Scientist: The target is a tail fiber assembly protein from Enterobacteriaceae: MNNYIYSPSRNMFYPLSLQDVYEQAGEWPEDGAEVDDAVYMEFAANTPLKGKCRAAGQDGCPVWVDLPDPDLDTVIAEARQEKKRLQIAATEVIAPLERAVRLGMATEEEMVLLTEWEKYSVLLNRVDVSKPMDITWPEMPDVA

The starting minibinder is: MLTAKEALEEIKKILEERKGTKSEIREKILKVLEEGFEYLDKLAEEGEEESKKYKLSAMAIYEVFDYAKGYGDNFDYDELEELVDKLLKELQ

This is the structural model for those sequences.
């Protein structure tokens, strides 16, 4: 007994147990064909193969295809964006801790946390995003 | 744990803010969907598997999950936003 259909035009799986609500919504695919549960497990439930995404094959069955290779400028831009996001997050954690220490109100735990986040921030600022394949991101300290 | 409506509303917010890389956004979406699956498990434990509430919730959660998992980092922002909006309308 099969529990799923696959629609090649939509590149999507649909559970047969939900057919009635999909039909009521007008979203049950006309080109769906039943597939073995093992096909659903491989292409929908499990983590995709590394570097792959799902697509409809020429025979209407799901297949893995290569993700497009991003160009270098795109990868650099994404790394730069990630660095900035992490820098902002670090600043938001550091600011209240610095204030508590400056005012003599910090707990010993808060002093330790500030030091760890300041070390992280220093290492983060040194990350060279122009060589994105060589990046080693510093380990983020606990936020709580 | 989030209801299906709550999960899709959070996903809509993530997509509207669009902070981070596609990979990071996809991972945030998958994490929100984990809360939705917990909700479905709770309804199933309560004997609700045949109810319209369960089936609509499952439809919404599974369809977004299937899209995010299958397309991987090759997902399209506009398509996913349209899917989420459509499913939210069904959950009204």
């Amino acid at each position: 007994m099969n529990n799923y259909i696959y629609s090649p035009s939509r590149n999507m799986f649909y559970p047969l147990s939900l057919q009635d609500v999909y039909e009521q919504a007008g979203e049950w695919p006309e080109d769906g064909a039943e597939v073995d549960d093992a096909v659903y497990m491989e292409f929908a439930a499990n983590t995709p193969l590394k570097g792959k995404c799902r697509a409809a094959g020429q025979d209407g069955c799901p297949v893995w295809v290569d993700l497009p290779d991003p160009d270098l400028d795109t990868v650099i831009a994404e790394a730069r964006q990630e660095k900035k996001r992490l820098q902002i997050a670090a600043t938001e954690v550091i600011a209240p801790l610095e204030r508590a220490v400056r005012l003599g109100m910090a707990t010993e735990e808060e002093m330790v946390l500030l030091t760890e986040w300041e070390k992280y921030s220093v290492l983060l600022n040194r990350v060279d995003v122009s060589k994105p394949m060589d990046i080693t991101w510093p380990e983020m300290p606990d936020v709580a | 744990m989030l209801t299906a409506k709550e999960a899709l509303e959070e996903i809509k917010k993530i997509l509207e803010e669009r902070k981070g890389t596609k990979s990071e956004i996809r991972e945030k979406i998958l994490k929100v969907l984990e809360e939705g699956f917990e909700y479905l498990d709770k309804l199933a434990e309560e004997g609700e598997e045949e109810s319209k509430k369960y089936k609509l919730s499952a439809m919404a959660i599974y369809e977004v999950f299937d899209y995010a998992k299958g397309y991987g980092d090759n997902f399209d922002y506009d398509e996913l936003e349209e899917l989420v909006d459509k499913l939210l309308k069904e959950l009204q």

Colleague: All structures and binding outcomes here are computed predictions, not laboratory measurements.

Scientist: What is the impact of the binder substitutions M59F/N74I on binding strength?

Colleague: Predicted strength falls sharply. Originally, M59 rests against target V21 and Y22, and loop residue N74 against target C53, L67 and P68. The variant cannot be placed reliably, so its contacts offer no explanation.

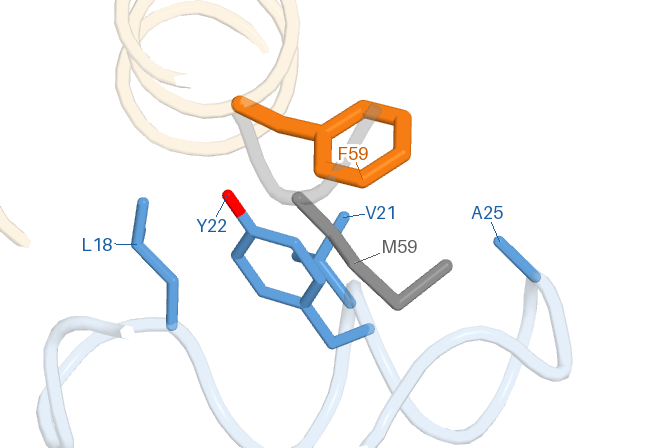
M59F near target L18, V21, Y22 and A25, with the old side chain gray, the new one orange and target residues blue. Dashes in these pictures mark polar contacts in a single prediction; the text counts only contacts that most of the models share.

Scientist: What happens to binding with L56S/Y71K?

Colleague: It likely goes down. Serine keeps little of L56's contact with target V21, while lysine loses Y71's hydrogen bond to the target R10 backbone and its packing on N11. Binder Y67 also leaves target M12.

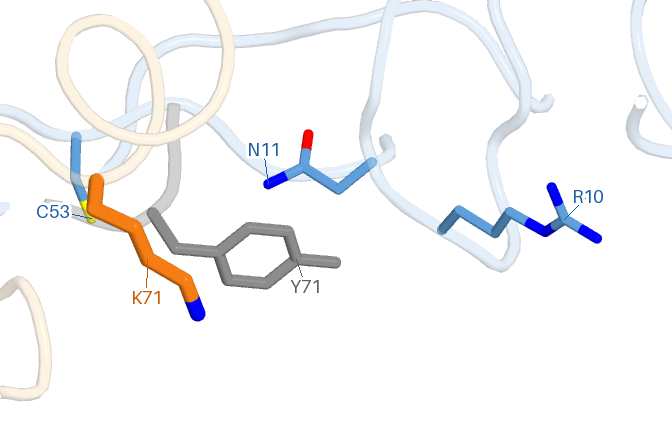
Y71K beside target R10, N11 and C53.

Scientist: Which way does L56Q/Y71D shift affinity?

Colleague: Steeply downward, by prediction. No dependable binding arrangement emerges. As in the previous step, both of these helix 3 positions become more polar, which may cost their packing on target V21 and N11.

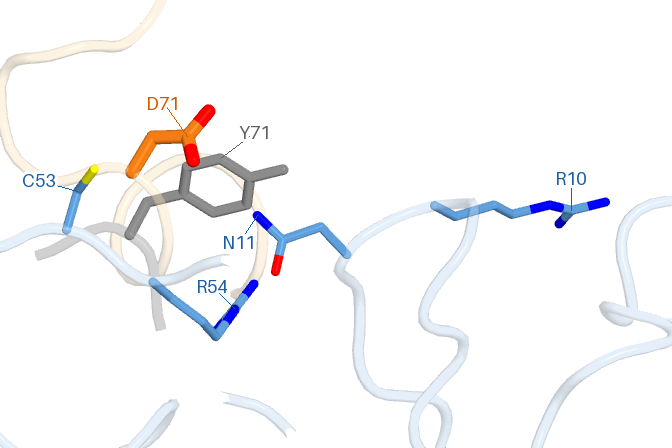
Y71D with target R10, N11, C53 and R54.

Scientist: Weaker or stronger with K55N/M59F?

Colleague: Much weaker in the prediction. K55 lies along target L18 and V21 and forms a salt bridge with D20, which neutral asparagine cannot do. But the new placement is uncertain, and M59F may contribute.

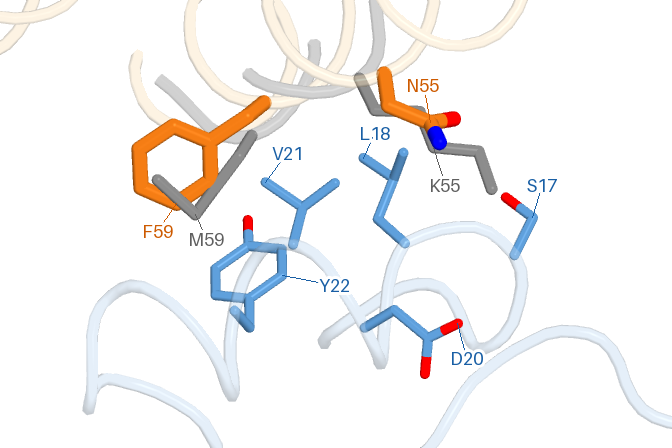
K55N/M59F near target S17, L18, D20, V21 and Y22.

Scientist: How does Y62W/N74A affect binding strength?

Colleague: Computed strength decreases. Y62 only grazes target Y40, while N74 meets target C53, L67 and P68. Tryptophan adds bulk and alanine shortens the loop's reach, but without a trustworthy complex the cause stays open.

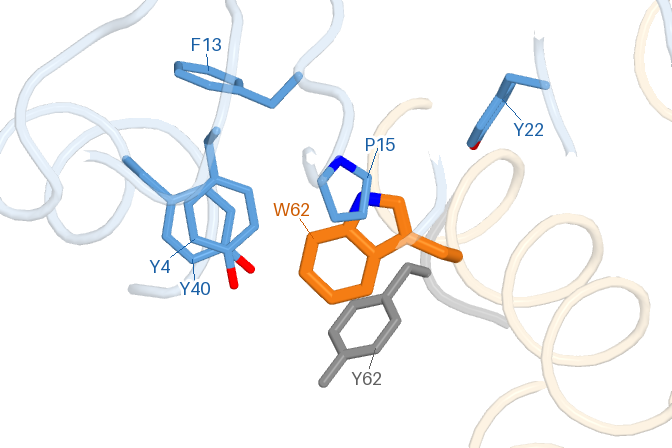
Y62W among target Y4, F13, P15, Y22 and Y40.

Scientist: What becomes of binding with M59L/D66T?

Colleague: It likely drops a long way, and no clear docking emerges. D66 packs against target M12 and F13, hydrogen-bonds to the F13 backbone, and holds target R54 through both its backbone and its charge. Threonine cannot supply that charge, though M59L may also matter.

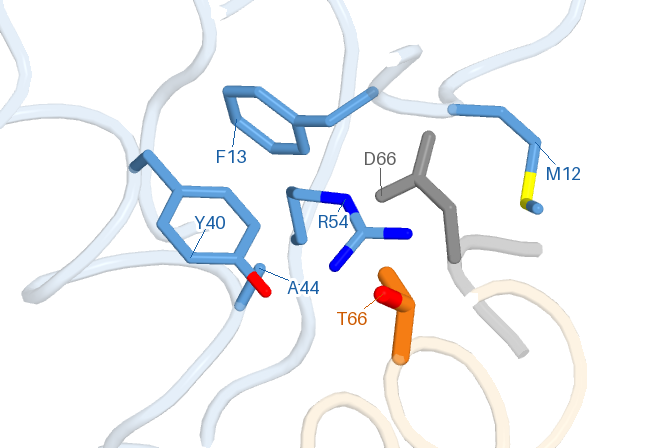
D66T near target M12, F13 and R54.

Scientist: In which direction does F65K/D66E move affinity?

Colleague: Downward; affinity likely drops. F65 rests on target A45, and D66 pairs with target R54. Glutamate keeps the charge on a longer side chain, but the variant's position is too uncertain to interpret.

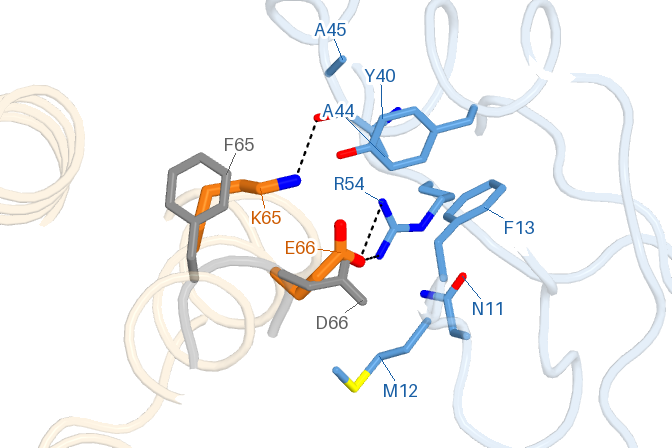
F65K/D66E with target F13, A44, A45 and R54.

Scientist: Is the binder weaker or stronger with E63G/F65H?

Colleague: Stronger, as modelled, so this replaces the starting design as the parent sequence. G63 gives up E63's hydrogen bond to target Y22, and H65 trades packing on target A45 for a light touch on A44. Meanwhile, binder K69 gains a hydrogen bond to the target A45 backbone. Removing a charge beside hydrophobic target M12 may help, but neither substitution is tested alone.

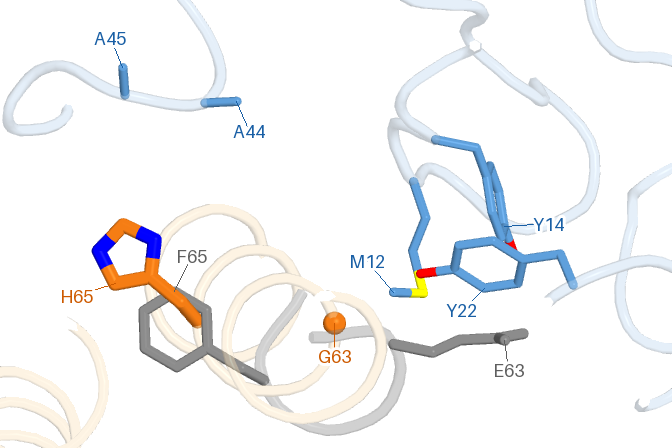
E63G/F65H near target M12, Y22, A44 and A45.

Scientist: What does K55I/H65F do to binding strength?

Colleague: Predicted strength decreases greatly, leaving no reliable placement. Isoleucine cannot keep K55's salt bridge to target D20. Since the starting design accommodates F65, suspicion leans toward K55I, without proof.

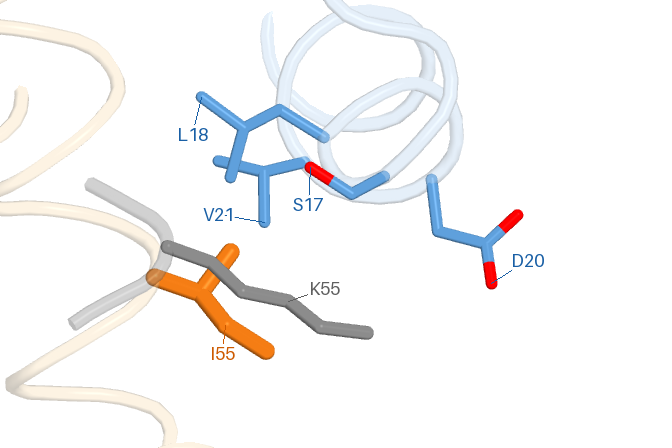
K55I beside target S17, L18, D20 and V21.

Scientist: How does binding fare with L56M/Y71L?

Colleague: It likely declines. Methionine preserves the contact with target V21, but L71 merely brushes target N11 and has no hydroxyl to bond with the R10 backbone. Hydrophobicity alone may be insufficient at position 71.

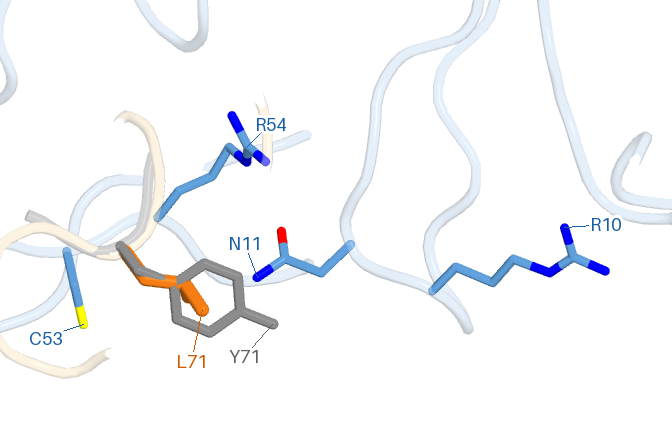
Y71L with target R10, N11, C53 and R54.

Scientist: Where does N74L/K86Q take affinity?

Colleague: Likely lower. In the parent sequence N74 contacts target P68, and leucine adds C53 and L67. On helix 4, however, K86's salt bridge with target E27 becomes a hydrogen bond, and binder R18 ends up near the like charge of target R85. Those electrostatic costs may outweigh the added packing.

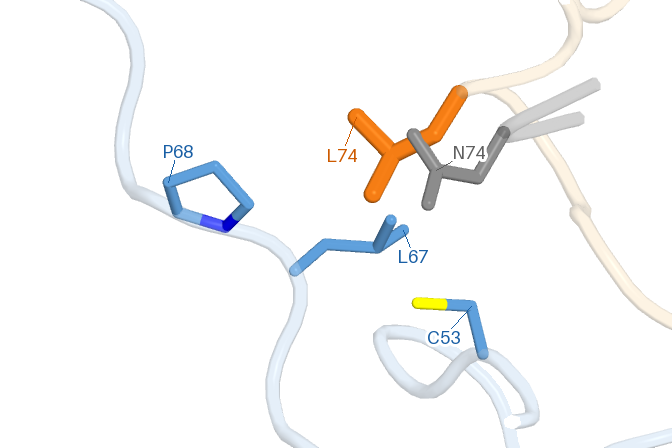
N74L against target C53, L67 and P68.

Scientist: Weaker or stronger with R26T/G70T?

Colleague: Far weaker, by prediction. R26 has only a faint contact with target P48 to lose. G70 makes a backbone-to-backbone hydrogen bond with target R54. Threonine still bonds to R54, but binder D66 loses its backbone bond there and its packing on target F13, and binder Y67 leaves target M12. A branched side chain may wedge this close approach apart.

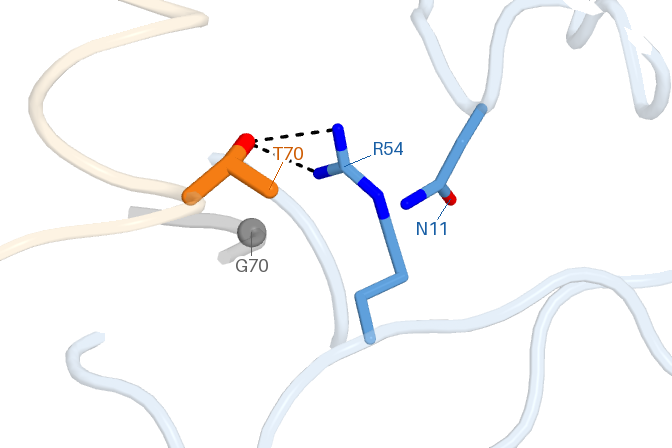
G70T beside target N11 and R54.

Scientist: What is the effect of K22F/A58G?

Colleague: Expected binding strength decreases. F22 packs against target E78, which lysine hardly reaches, but G58 lacks the methyl group that meets target L18. Binder D66 also loses its backbone bond to target R54. Glycine may additionally loosen helix 3.

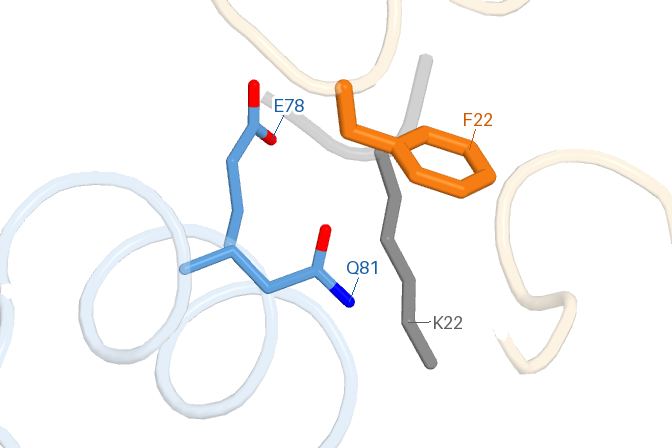
K22F near target E78 and Q81.

Scientist: What happens in the D66N/K86N variant?

Colleague: Binding likely falls substantially. N66 retains the packing and hydrogen bonds around target F13 and R54 but loses the salt bridge, while N86 loses the one to target E27. That suggests charge matters, although binder K69 and Y71 also lose bonds to the target backbone.

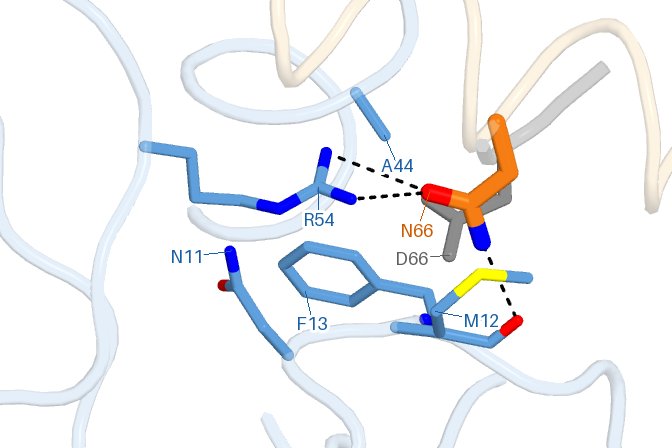
D66N with target M12, F13 and R54.

Scientist: Which way does affinity go with K22D/K55R?

Colleague: Downward, in the prediction. Arginine keeps the bridge to target D20 and adds a bond to the S17 backbone, but gives up packing on V21. D22 loses a marginal contact with target E78, perhaps through repulsion. Preserving the charge at 55 does not guarantee the same fit.

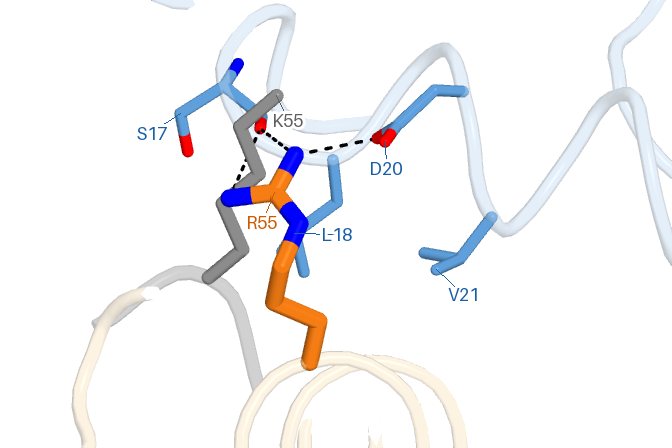
K55R near target S17, L18, D20 and V21.

Scientist: Does M59F/Y71S make the binder weaker or stronger?

Colleague: Much weaker, as computed. F59 keeps target V21 and Y22 and adds A25, but binder L56 loses V21. Serine forfeits Y71's contacts with target R10 and N11. Every step containing M59F fares badly, though always with a second substitution.

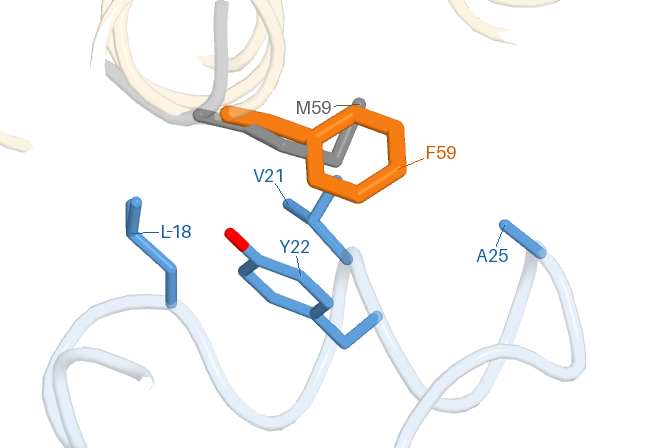
M59F among target L18, V21, Y22 and A25.

Scientist: How does G63S/H65N change binding strength?

Colleague: Predicted strength increases, and this becomes the parent sequence. Serine restores the hydrogen bond to target Y22 without glutamate's charge or bulk, and generally suits a helix better than glycine. N65 makes no lasting contact, while binder M59 gains target A25. The serine is a plausible contributor, but the gain belongs to the pair.

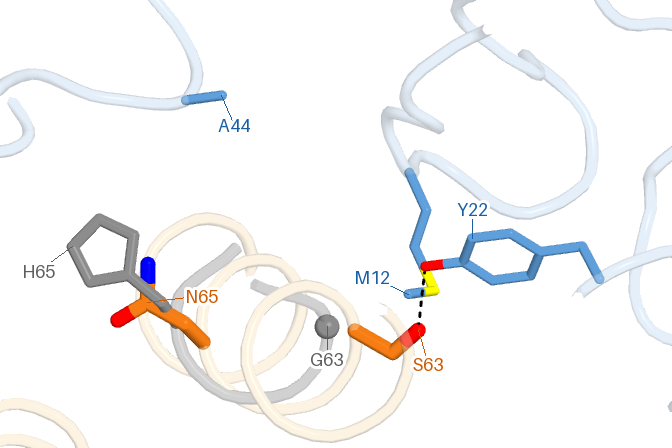
G63S/H65N with target M12, Y22 and A44.

Scientist: What does binding do with D66E/E90K?

Colleague: It likely goes down. E66 keeps the salt bridge to target R54 but loses the backbone hydrogen bond, and binder Y67 leaves target M12. New bonds from binder K90 and Y62 to the backbones of target A25 and F13, respectively, apparently do not compensate. The longer acid may disturb the spacing.

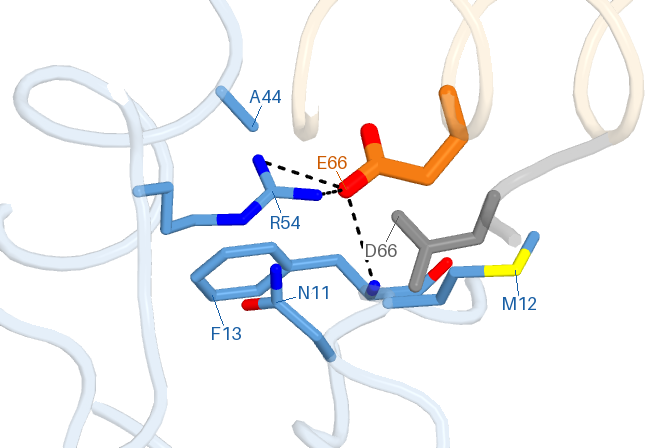
D66E beside target M12, F13 and R54.

Scientist: In which direction does A44I/Y62H shift affinity?

Colleague: Upward; affinity likely rises, and both substitutions are kept. Where Y62 only skims the target, the smaller histidine hydrogen-bonds to the target F13 backbone and packs against P15. Binder K69 gains a bond to the target A44 backbone. The binder's own position 44, in helix 2, has no steady target contact before or after, so contacts cannot explain any part it plays.

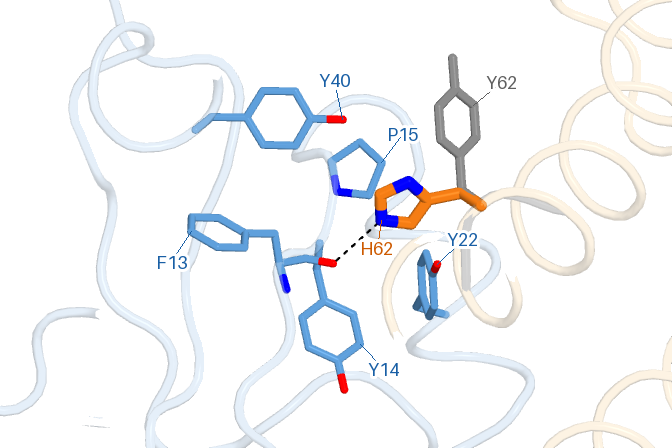
Y62H near target F13, P15, Y22 and Y40, with the old binder overlaid on the new pose.

Scientist: Which design comes out best overall?

Colleague: That one, predicted to bind far better than the start. It carries A44I/Y62H/E63S/F65N: MLTAKEALEEIKKILEERKGTKSEIREKILKVLEEGFEYLDKLIEEGEEESKKYKLSAMAIHSVNDYAKGYGDNFDYDELEELVDKLLKELQ

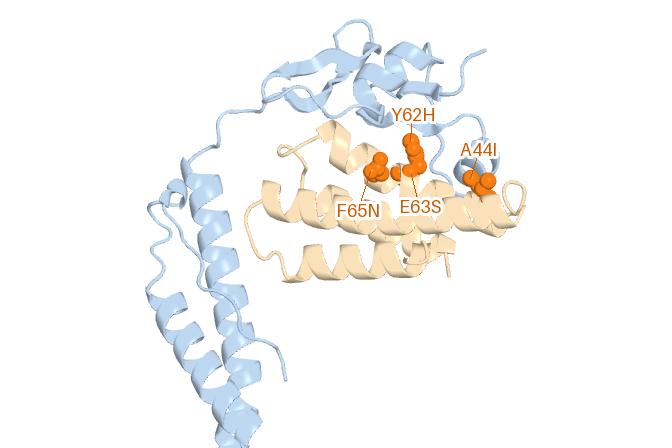
The final complex, with the target pale blue, the binder pale orange and side chains that differ from the start as orange spheres.

Scientist: What does this target want from a binder?

Colleague: The predictions favor an interface carried by helix 3, although paired substitutions make each preference an inference. Binder L56, A58 and M59 supply nonpolar side chains for the target patch of L18, V21, Y22 and A25, and Y67 covers target M12. Compact polar residues suit positions 62 and 63, with histidine bonding to the target F13 backbone and serine to target Y22. K69 and Y71 reach other target backbone groups, while position 65 needs no aromatic ring.

They also favor three salt bridges: binder K55 to target D20, binder D66 to target R54, and binder K86, on helix 4, to target E27. They argue against neutralizing those charges, lengthening D66, adding bulk at G70, trimming A58, or replacing M59 or Y71. Extra contacts elsewhere generally fail to make up for disturbing these positions.